The target is a lactococcin 972 family bacteriocin from Lactobacillaceae.

Target sequence: MSVVGKFVPFILGLGLIGGFSSYSVNATSLTLNVRTPSSGSVTLDNNDNVVSASSPVIYNLAKNAEDSTSNSPGLQSRTAVNMANSRWVYYSDHHNYINGYKQGHSNYLHHKQRHGSYAKVGGSGDGWRYASAQKWSNSNGAGKGTFVAKYDAPYN

Starting minibinder sequence: MESFEELLARAKAMKADPKKFKSLSKKNRKALKNIVKAYGNNPEAADESDRRIAKEQMIELLKLAQ

The predicted pose of the binder on its target:
Amino acid sequence: MSVVGKFVPFILGLGLIGGFSSYSVNATSLTLNVRTPSSGSVTLDNNDNVVSASSPVIYNLAKNAEDSTSNSPGLQSRTAVNMANSRWVYYSDHHNYINGYKQGHSNYLHHKQRHGSYAKVGGSGDGWRYASAQKWSNSNGAGKGTFVAKYDAPYN
Amino acid sequence: MESFEELLARAKAMKADPKKFKSLSKKNRKALKNIVKAYGNNPEAADESDRRIAKEQMIELLKLAQ
């Protein structure tokens, strides 16, 4: 881990900074050097697509994971986000599309440290659950409303 | 008793029929669209619990559209 990730404010709305030579970093180098944040969250719709995230880095990781999951044959999709020494898996199931009830799951594995995962649906659920290195932390929520999933690797 | 796959085929047909689809409330049209999206191309993706829950929803929606 060579660089601690600072969240750059999402600047797509500025438009003024687009790609000129004075702001040019090697786009490949910038992408390769961006660290994953030690914690993150996503807000998910009923198809487990990201509606919002705690940072642009988390948003992009989650969106890339969605695209990979959509190509999985024959199995119900689960979003898997691979990060340094860790893997974050979240999904919802048990959907009642008529009344809006569902269950949401956030599972996180970090190979090097104590870590946590978080799931709530409509504000109801386990919230934070922690596990030792090399063990999955599992958090489950159930209710009506917004599915929020988070991970935490506090000693990065 | 209708199977999950038989109910899903009827749900797809109801979504594709403009008269039946428009007879549903806005809420129930959204529910029908979501069920067909979730299972329509991948019915084997649902485990037994999800299949049972989805069957109940499809039965309810199919009764409403008659």

All structures and binding outcomes described here are computational predictions, and none has been measured in an assay.

The first round introduces p.Lys27Arg and p.Asp50Lys into the binder: a far worse binder, by prediction. In the starting design, Lys27 of helix 3 only grazes target Ile98, while Asp50 of helix 4 hydrogen-bonds to the backbone of target His94, close to the like charge of target Asp93. Lysine might seem a better neighbour for that acid, yet the variant cannot be placed reliably on the target. Loss of the backbone bond is one possible cause, and the starting design remains the running best.

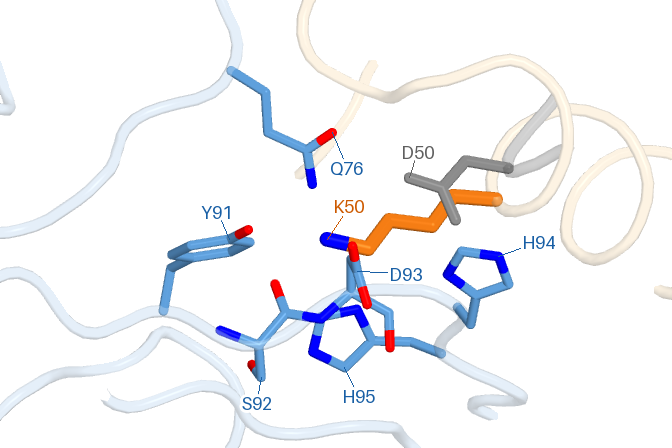
Binder p.Asp50Lys overlaid on the earlier pose near target Asp93, His94 and His95, with the old side chain gray, the new one orange and target residues blue. Throughout, dashed lines are the polar contacts of just the one model drawn; some don't hold up in repeat predictions, and the text doesn't count them.

In the second round p.Ala45Gly and p.Asp47Ser are examined. Predicted binding to the target is greatly enhanced by them. Both lie in the binder loop between helices 3 and 4. Ala45 rests against target Leu75, whereas Gly45 makes no lasting contact, and neither aspartate nor serine makes one at position 47. The contacts therefore do not explain the gain, which may involve the loop's shape or charge. Both replacements are carried forward.

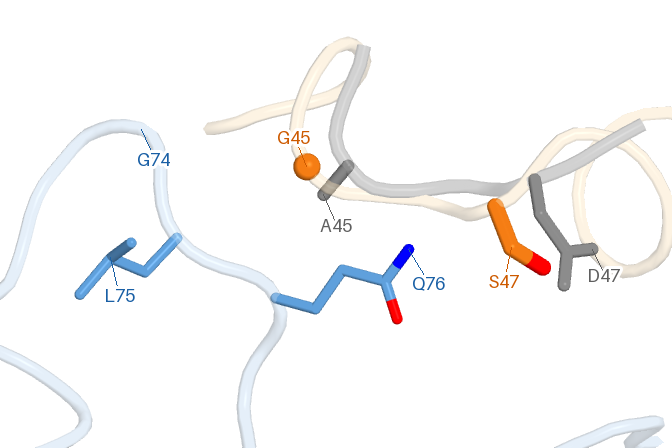
Binder p.Ala45Gly and p.Asp47Ser, with target Gly74, Leu75 and Gln76.

As a result of p.Glu60Arg and p.Leu61Pro, much of the predicted affinity is lost in the third round. Glu60 and Leu61 of binder helix 4 both lie against target Ile98, and no dependable binding mode emerges after their replacement. Proline lacks the amide hydrogen that a helix relies on and may distort this segment, although the adjacent charge reversal could also contribute. Neither is kept.

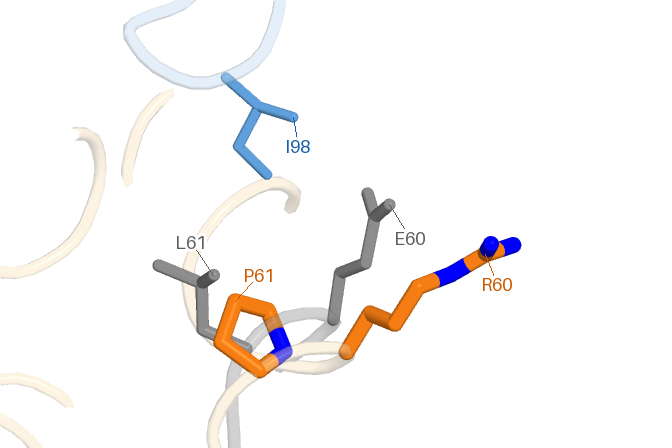
Binder p.Glu60Arg and p.Leu61Pro overlaid on the earlier pose beside target Ile98.

It would seem that p.Ser49Gln and p.Glu60Ile, in the fourth round, leave computed affinity lower. Binder Gln49 touches and hydrogen-bonds to target His94 as serine does, and Ile60 meets target Ile98 as glutamate does. The unchanged partners offer no explanation for the decline. A more hydrophobic neighbour for target Ile98 brings no net benefit in this pairing, and the running best stands.

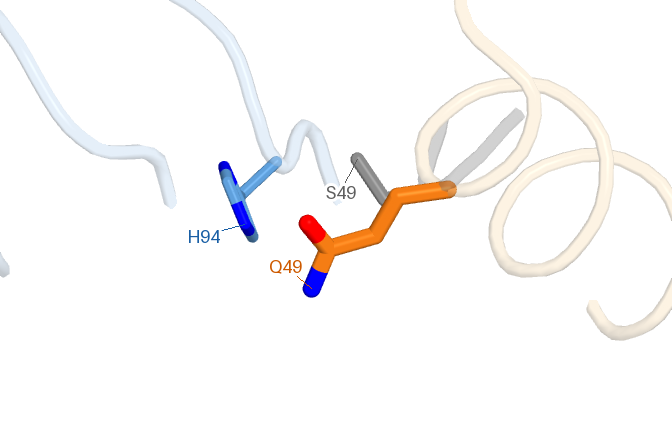
Binder p.Ser49Gln beside target His94.

In the fifth round, p.Tyr39Arg and p.Ser49Met are predicted to render the binder far less potent at binding than the running best. Binder Tyr39 lightly brushes target Tyr97, and Ser49 hydrogen-bonds to target His94; the variant's position on the target is uncertain. Methionine has no hydroxyl to offer the histidine, and arginine puts a charge where an aromatic ring sits, so either could be responsible. Both are discarded.

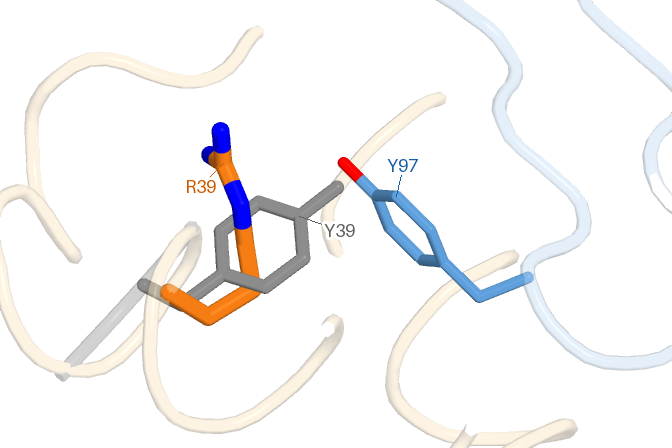
Binder p.Tyr39Arg overlaid on the earlier pose beside target Tyr97.

The sixth round brings p.Lys27Ile and p.Asp50Arg: a much poorer binder as modelled. In the running best, Lys27 is marginal to target Ile98, while Asp50 lies against target Asp93 and bonds to the target's His94 backbone. No convincing complex forms with the replacements, which are dropped. Arginine fares as lysine does, suggesting that the fit of the short aspartate matters more than an opposite charge near target Asp93, though position 27 changes both times.

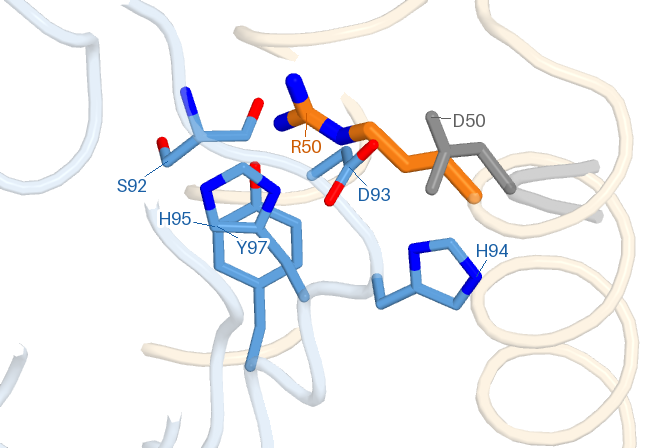
Binder p.Asp50Arg overlaid on the earlier pose near target Asp93, His94 and Tyr97.

The seventh round examines p.Asn28Gln and p.Asp50Tyr. Computed binding is sharply diminished by the pair. Binder Asn28 scarcely reaches target Ile98, so suspicion falls more on Asp50 and its bond to the backbone of target His94. Tyrosine removes the like charge but may be too bulky for the site. The variant has no trustworthy pose in which to check this, and it is set aside.

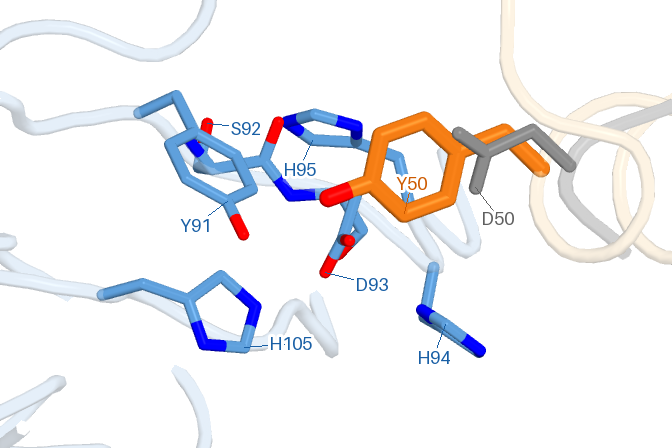
Binder p.Asp50Tyr overlaid on the earlier pose near target Tyr91, Asp93, His94 and His105.

With p.Asn34Val and p.Gln57Glu in the eighth round, a great deal of modelled affinity is lost. In the running best, Asn34 leans on target Tyr97, and Gln57 hydrogen-bonds to the backbone of target His95 and Tyr97 while touching target Asn96 and Ile98. The variant docks differently: Val34 meets target Asn82, and Glu57 touches target Leu30, hydrogen-bonds to target Asn82 and forms a salt bridge with target Arg87. Glutamine both donates and accepts hydrogen bonds, whereas glutamate only accepts, which may undo the original arrangement. The pair is not retained.

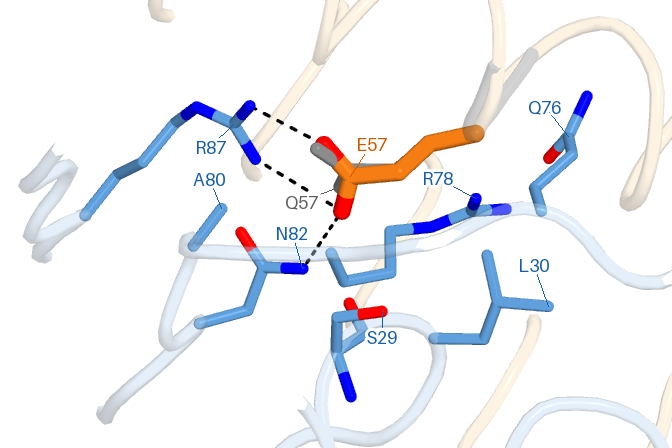
Binder p.Gln57Glu near target Leu30, Asn82 and Arg87, with the old binder overlaid on the variant's pose.

In the ninth round, p.Ile35Phe and p.Leu61Ile appear to leave predicted affinity far lower. Binder Ile35 sits against target Tyr97 and Leu61 against target Ile98, but the variant finds no well-defined placement and is rejected. Both new residues are hydrophobic, so shape is the likelier issue: phenylalanine is larger, and isoleucine branches closer to the helix backbone than leucine.

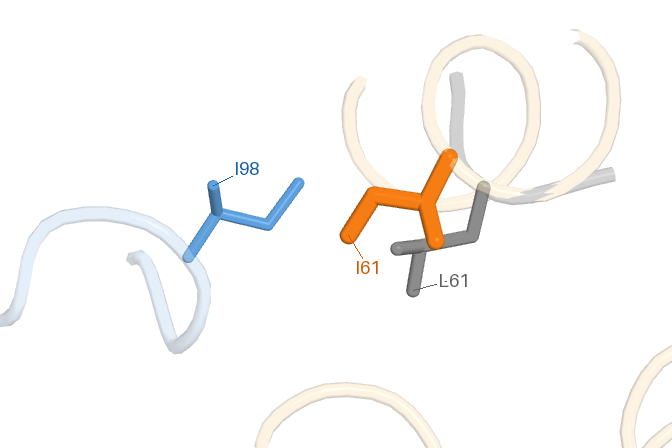
Binder p.Leu61Ile overlaid on the earlier pose beside target Ile98.

The tenth round's p.Ile53Met and p.Leu61Phe are expected to make the binder much less potent at binding than the running best. Binder Ile53 presses on target His94 and Leu61 on target Ile98, while the new contacts cannot be assigned with confidence. Flexible methionine may support the histidine less well, or the phenyl ring may fit poorly where leucine lies. The running best is unchanged.

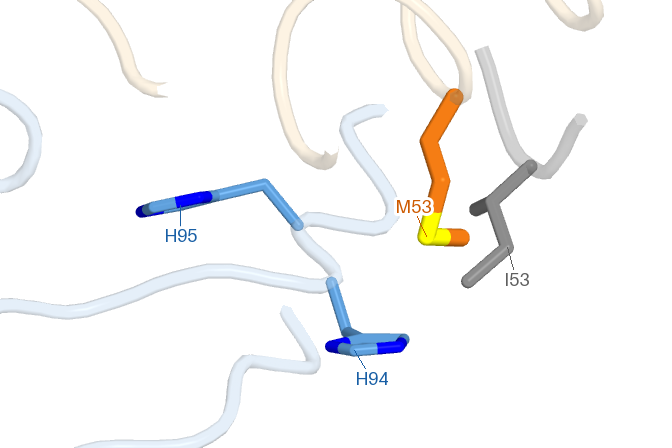
Binder p.Ile53Met beside target His94 and His95.

The eleventh round combines p.Gln57Thr and p.Leu61Trp: a far weaker binder in the prediction. Binder Gln57 reaches the backbone of target His95 and Tyr97, a distance threonine is probably too short to span. Tryptophan meanwhile adds considerable bulk where Leu61 meets target Ile98. The complex is poorly defined, the two effects cannot be separated, and neither replacement survives.

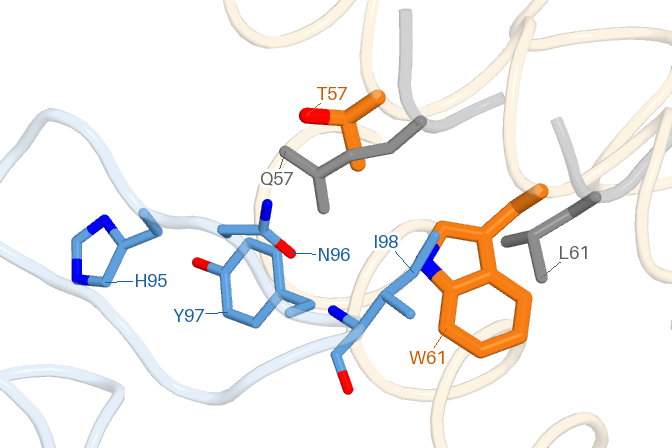
Binder p.Gln57Thr and p.Leu61Trp overlaid on the earlier pose along target His95 to Ile98.

Next, in the twelfth round, p.Ala31Met and p.Glu60Asp are examined. Modelled binding is severely diminished. The methyl group of binder Ala31 nestles against target Tyr97 and Ile98, where methionine may lack room. Aspartate keeps the charge of Glu60 but shortens the chain that touches target Ile98. No reliable arrangement is found for this variant, and it goes no further.

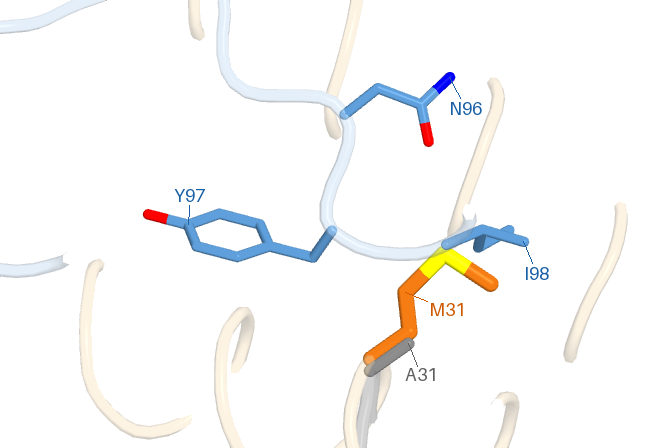
Binder p.Ala31Met overlaid on the earlier pose near target Asn96, Tyr97 and Ile98.

As a result of p.Ala31Gly and p.Asp50Asn, computed affinity falls steeply in the thirteenth round. Glycine removes the methyl that meets target Tyr97 and Ile98 and may loosen binder helix 3. Asparagine removes the like charge beside target Asp93 and could in principle still bond to the target's His94 backbone, yet the variant docks without confidence and is discarded. Aspartate may be specifically preferred, but the glycine alone could account for the result.

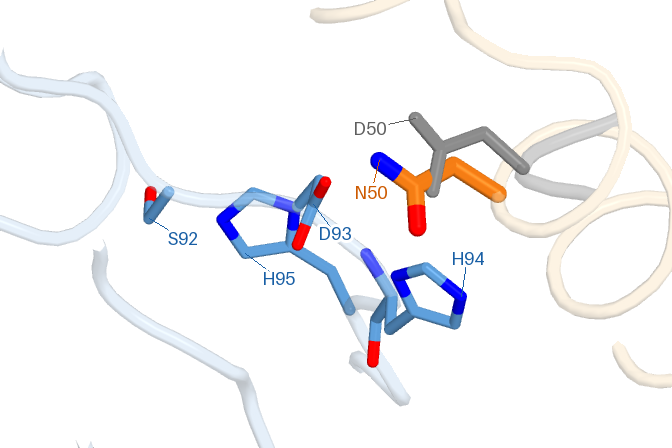
Binder p.Asp50Asn overlaid on the earlier pose near target Ser92 to His95.

It would seem that p.Gly45Arg and p.Ile53Thr, in the fourteenth round, leave expected affinity much lower. Binder Gly45 has no persistent partner on the target, while Ile53 lies against target His94. Threonine offers that ring less nonpolar surface, and arginine adds bulk and charge to the binder loop. Either might explain why no credible pose results, and both are left behind.

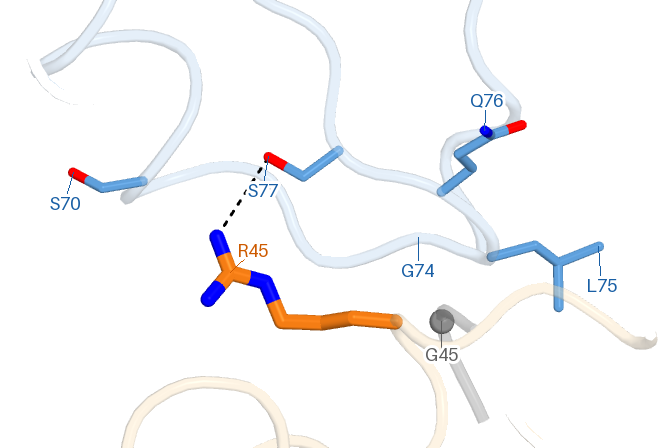
Binder p.Gly45Arg near target Ser70 and Gly74 to Ser77.

In the fifteenth round, p.Asn28Tyr and p.Gly45Ala are predicted to render the binder more potent at binding than the running best. Binder Tyr28 settles against target Ile98, which asparagine hardly reaches, and the restored Ala45 regains its contact with target Leu75. Elsewhere, binder Lys27 now rests on target Ile98 and Tyr39 hydrogen-bonds to target Tyr97, while Leu61 loses its contact with target Ile98. Better coverage of two nonpolar target side chains plausibly explains the gain, although neither replacement is isolated. The return of alanine also shows that the glycine from the second round is dispensable in this setting. Both replacements enter the running best.

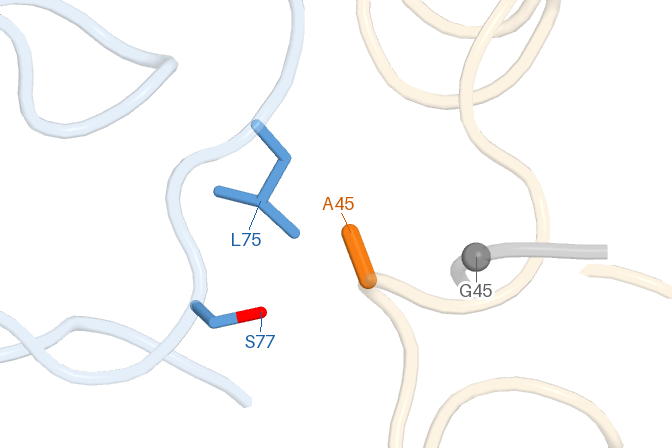
Binder p.Gly45Ala beside target Leu75 and Ser77.

The sixteenth round introduces p.Lys37Gln and p.Tyr39Phe: a far worse binder, as computed. Binder Lys37 skims target Asn47, Pro73, Gly74 and Leu75, and glutamine keeps these faint contacts except that with Leu75. Phe39 still lies against target Leu75 and Tyr97 but lacks the hydroxyl for the hydrogen bond to the latter. Binder Ala45 also parts from target Leu75. The hydroxyl may help align this region, though a contribution from position 37 cannot be excluded. Neither replacement is adopted.

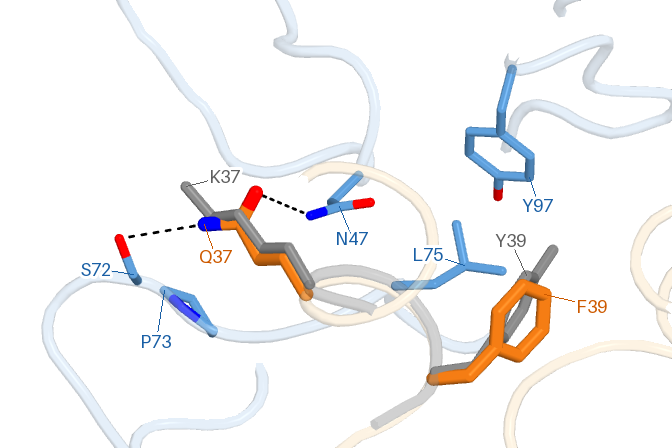
Binder p.Tyr39Phe and p.Lys37Gln, with target Asn47, Pro73, Leu75 and Tyr97.

In the seventeenth round p.Ala38Phe and p.Ile53Lys are examined, and predicted binding is greatly diminished. Binder Ala38 forms a backbone-to-backbone hydrogen bond with target Leu75 and touches target Tyr97, a close approach that a phenyl ring could obstruct. Lysine, in turn, brings a charge to the nonpolar contact between Ile53 and target His94. The variant's docking is unresolved, and the running best stays.

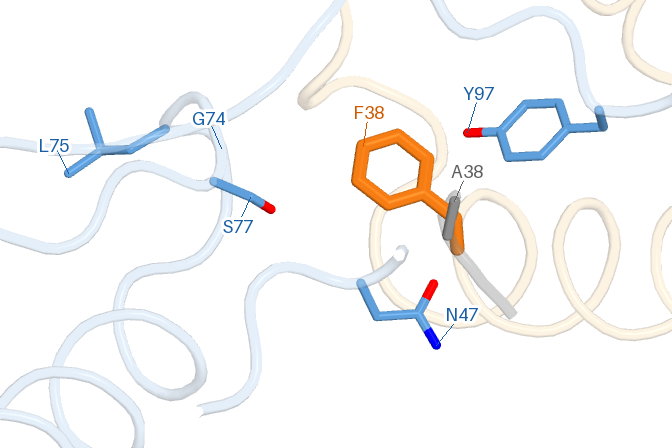
Binder p.Ala38Phe near target Asn47, Leu75 and Tyr97.

Following p.Ile35Leu and p.Ala38Tyr in the eighteenth round, much modelled affinity is lost. Binder Leu35 preserves the contact with target Tyr97. Tyr38 lies against target Leu75, Gln76 and His95, but gives up alanine's backbone bond to target Leu75 and its contact with target Tyr97. Binder Tyr39 also loses both its hydrogen bond and its packing with target Tyr97, and Asp50 no longer presses on target Asp93. The larger ring probably displaces its neighbours, although leucine may share the blame. The pair is rejected.

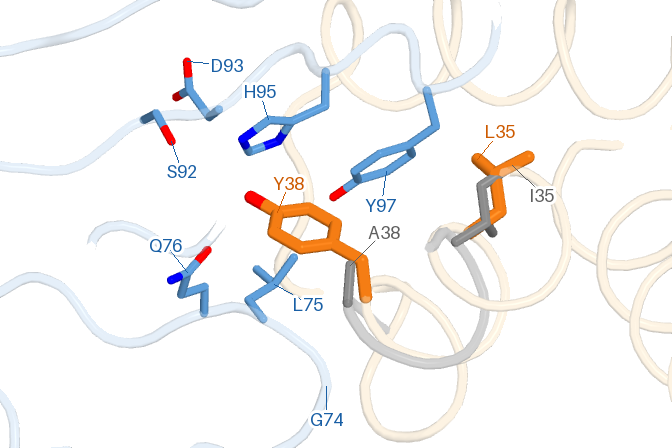
Binder p.Ala38Tyr and p.Ile35Leu, with target Leu75, Gln76, His95 and Tyr97.

The best design overall is that of the fifteenth round. It differs from the start only by p.Asn28Tyr and p.Asp47Ser and is predicted to bind far better, with a confidently modelled interface.

Final sequence: MESFEELLARAKAMKADPKKFKSLSKKYRKALKNIVKAYGNNPEAASESDRRIAKEQMIELLKLAQ

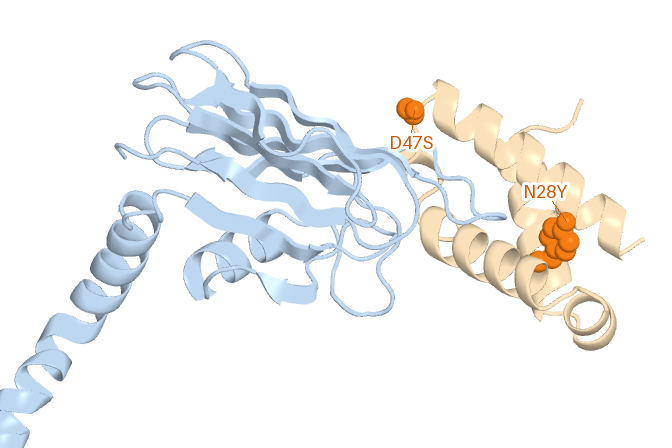
The whole final complex, with the target pale blue, the binder pale orange and the side chains that differ from the start as orange spheres.

The predictions favor a binder that fits closely around the target's Asp93 to Ile98 segment and its loop residue Leu75. On binder helix 3, they favor tyrosine at 28 alongside Lys27 against target Ile98, small alanines at 31 and 38, Asn34 and Ile35 against target Tyr97, and a tyrosine at 39 that can hydrogen-bond to it. On helix 4, they favor Asp50 and Gln57 for bonds to the target backbone, branched nonpolar Ile53 against target His94, and Glu60 against target Ile98. The preferred binder loop has a small residue at 45 and serine at 47.

Because the replacements come in pairs, these preferences remain inferences. Within that limit, the predictions argue against bulk at binder positions 31 and 38, proline in helix 4, and exchanging Leu61 even for another hydrophobic residue. They also favor keeping the existing hydrogen bonds to the target backbone over trading them for apparently better charge pairing.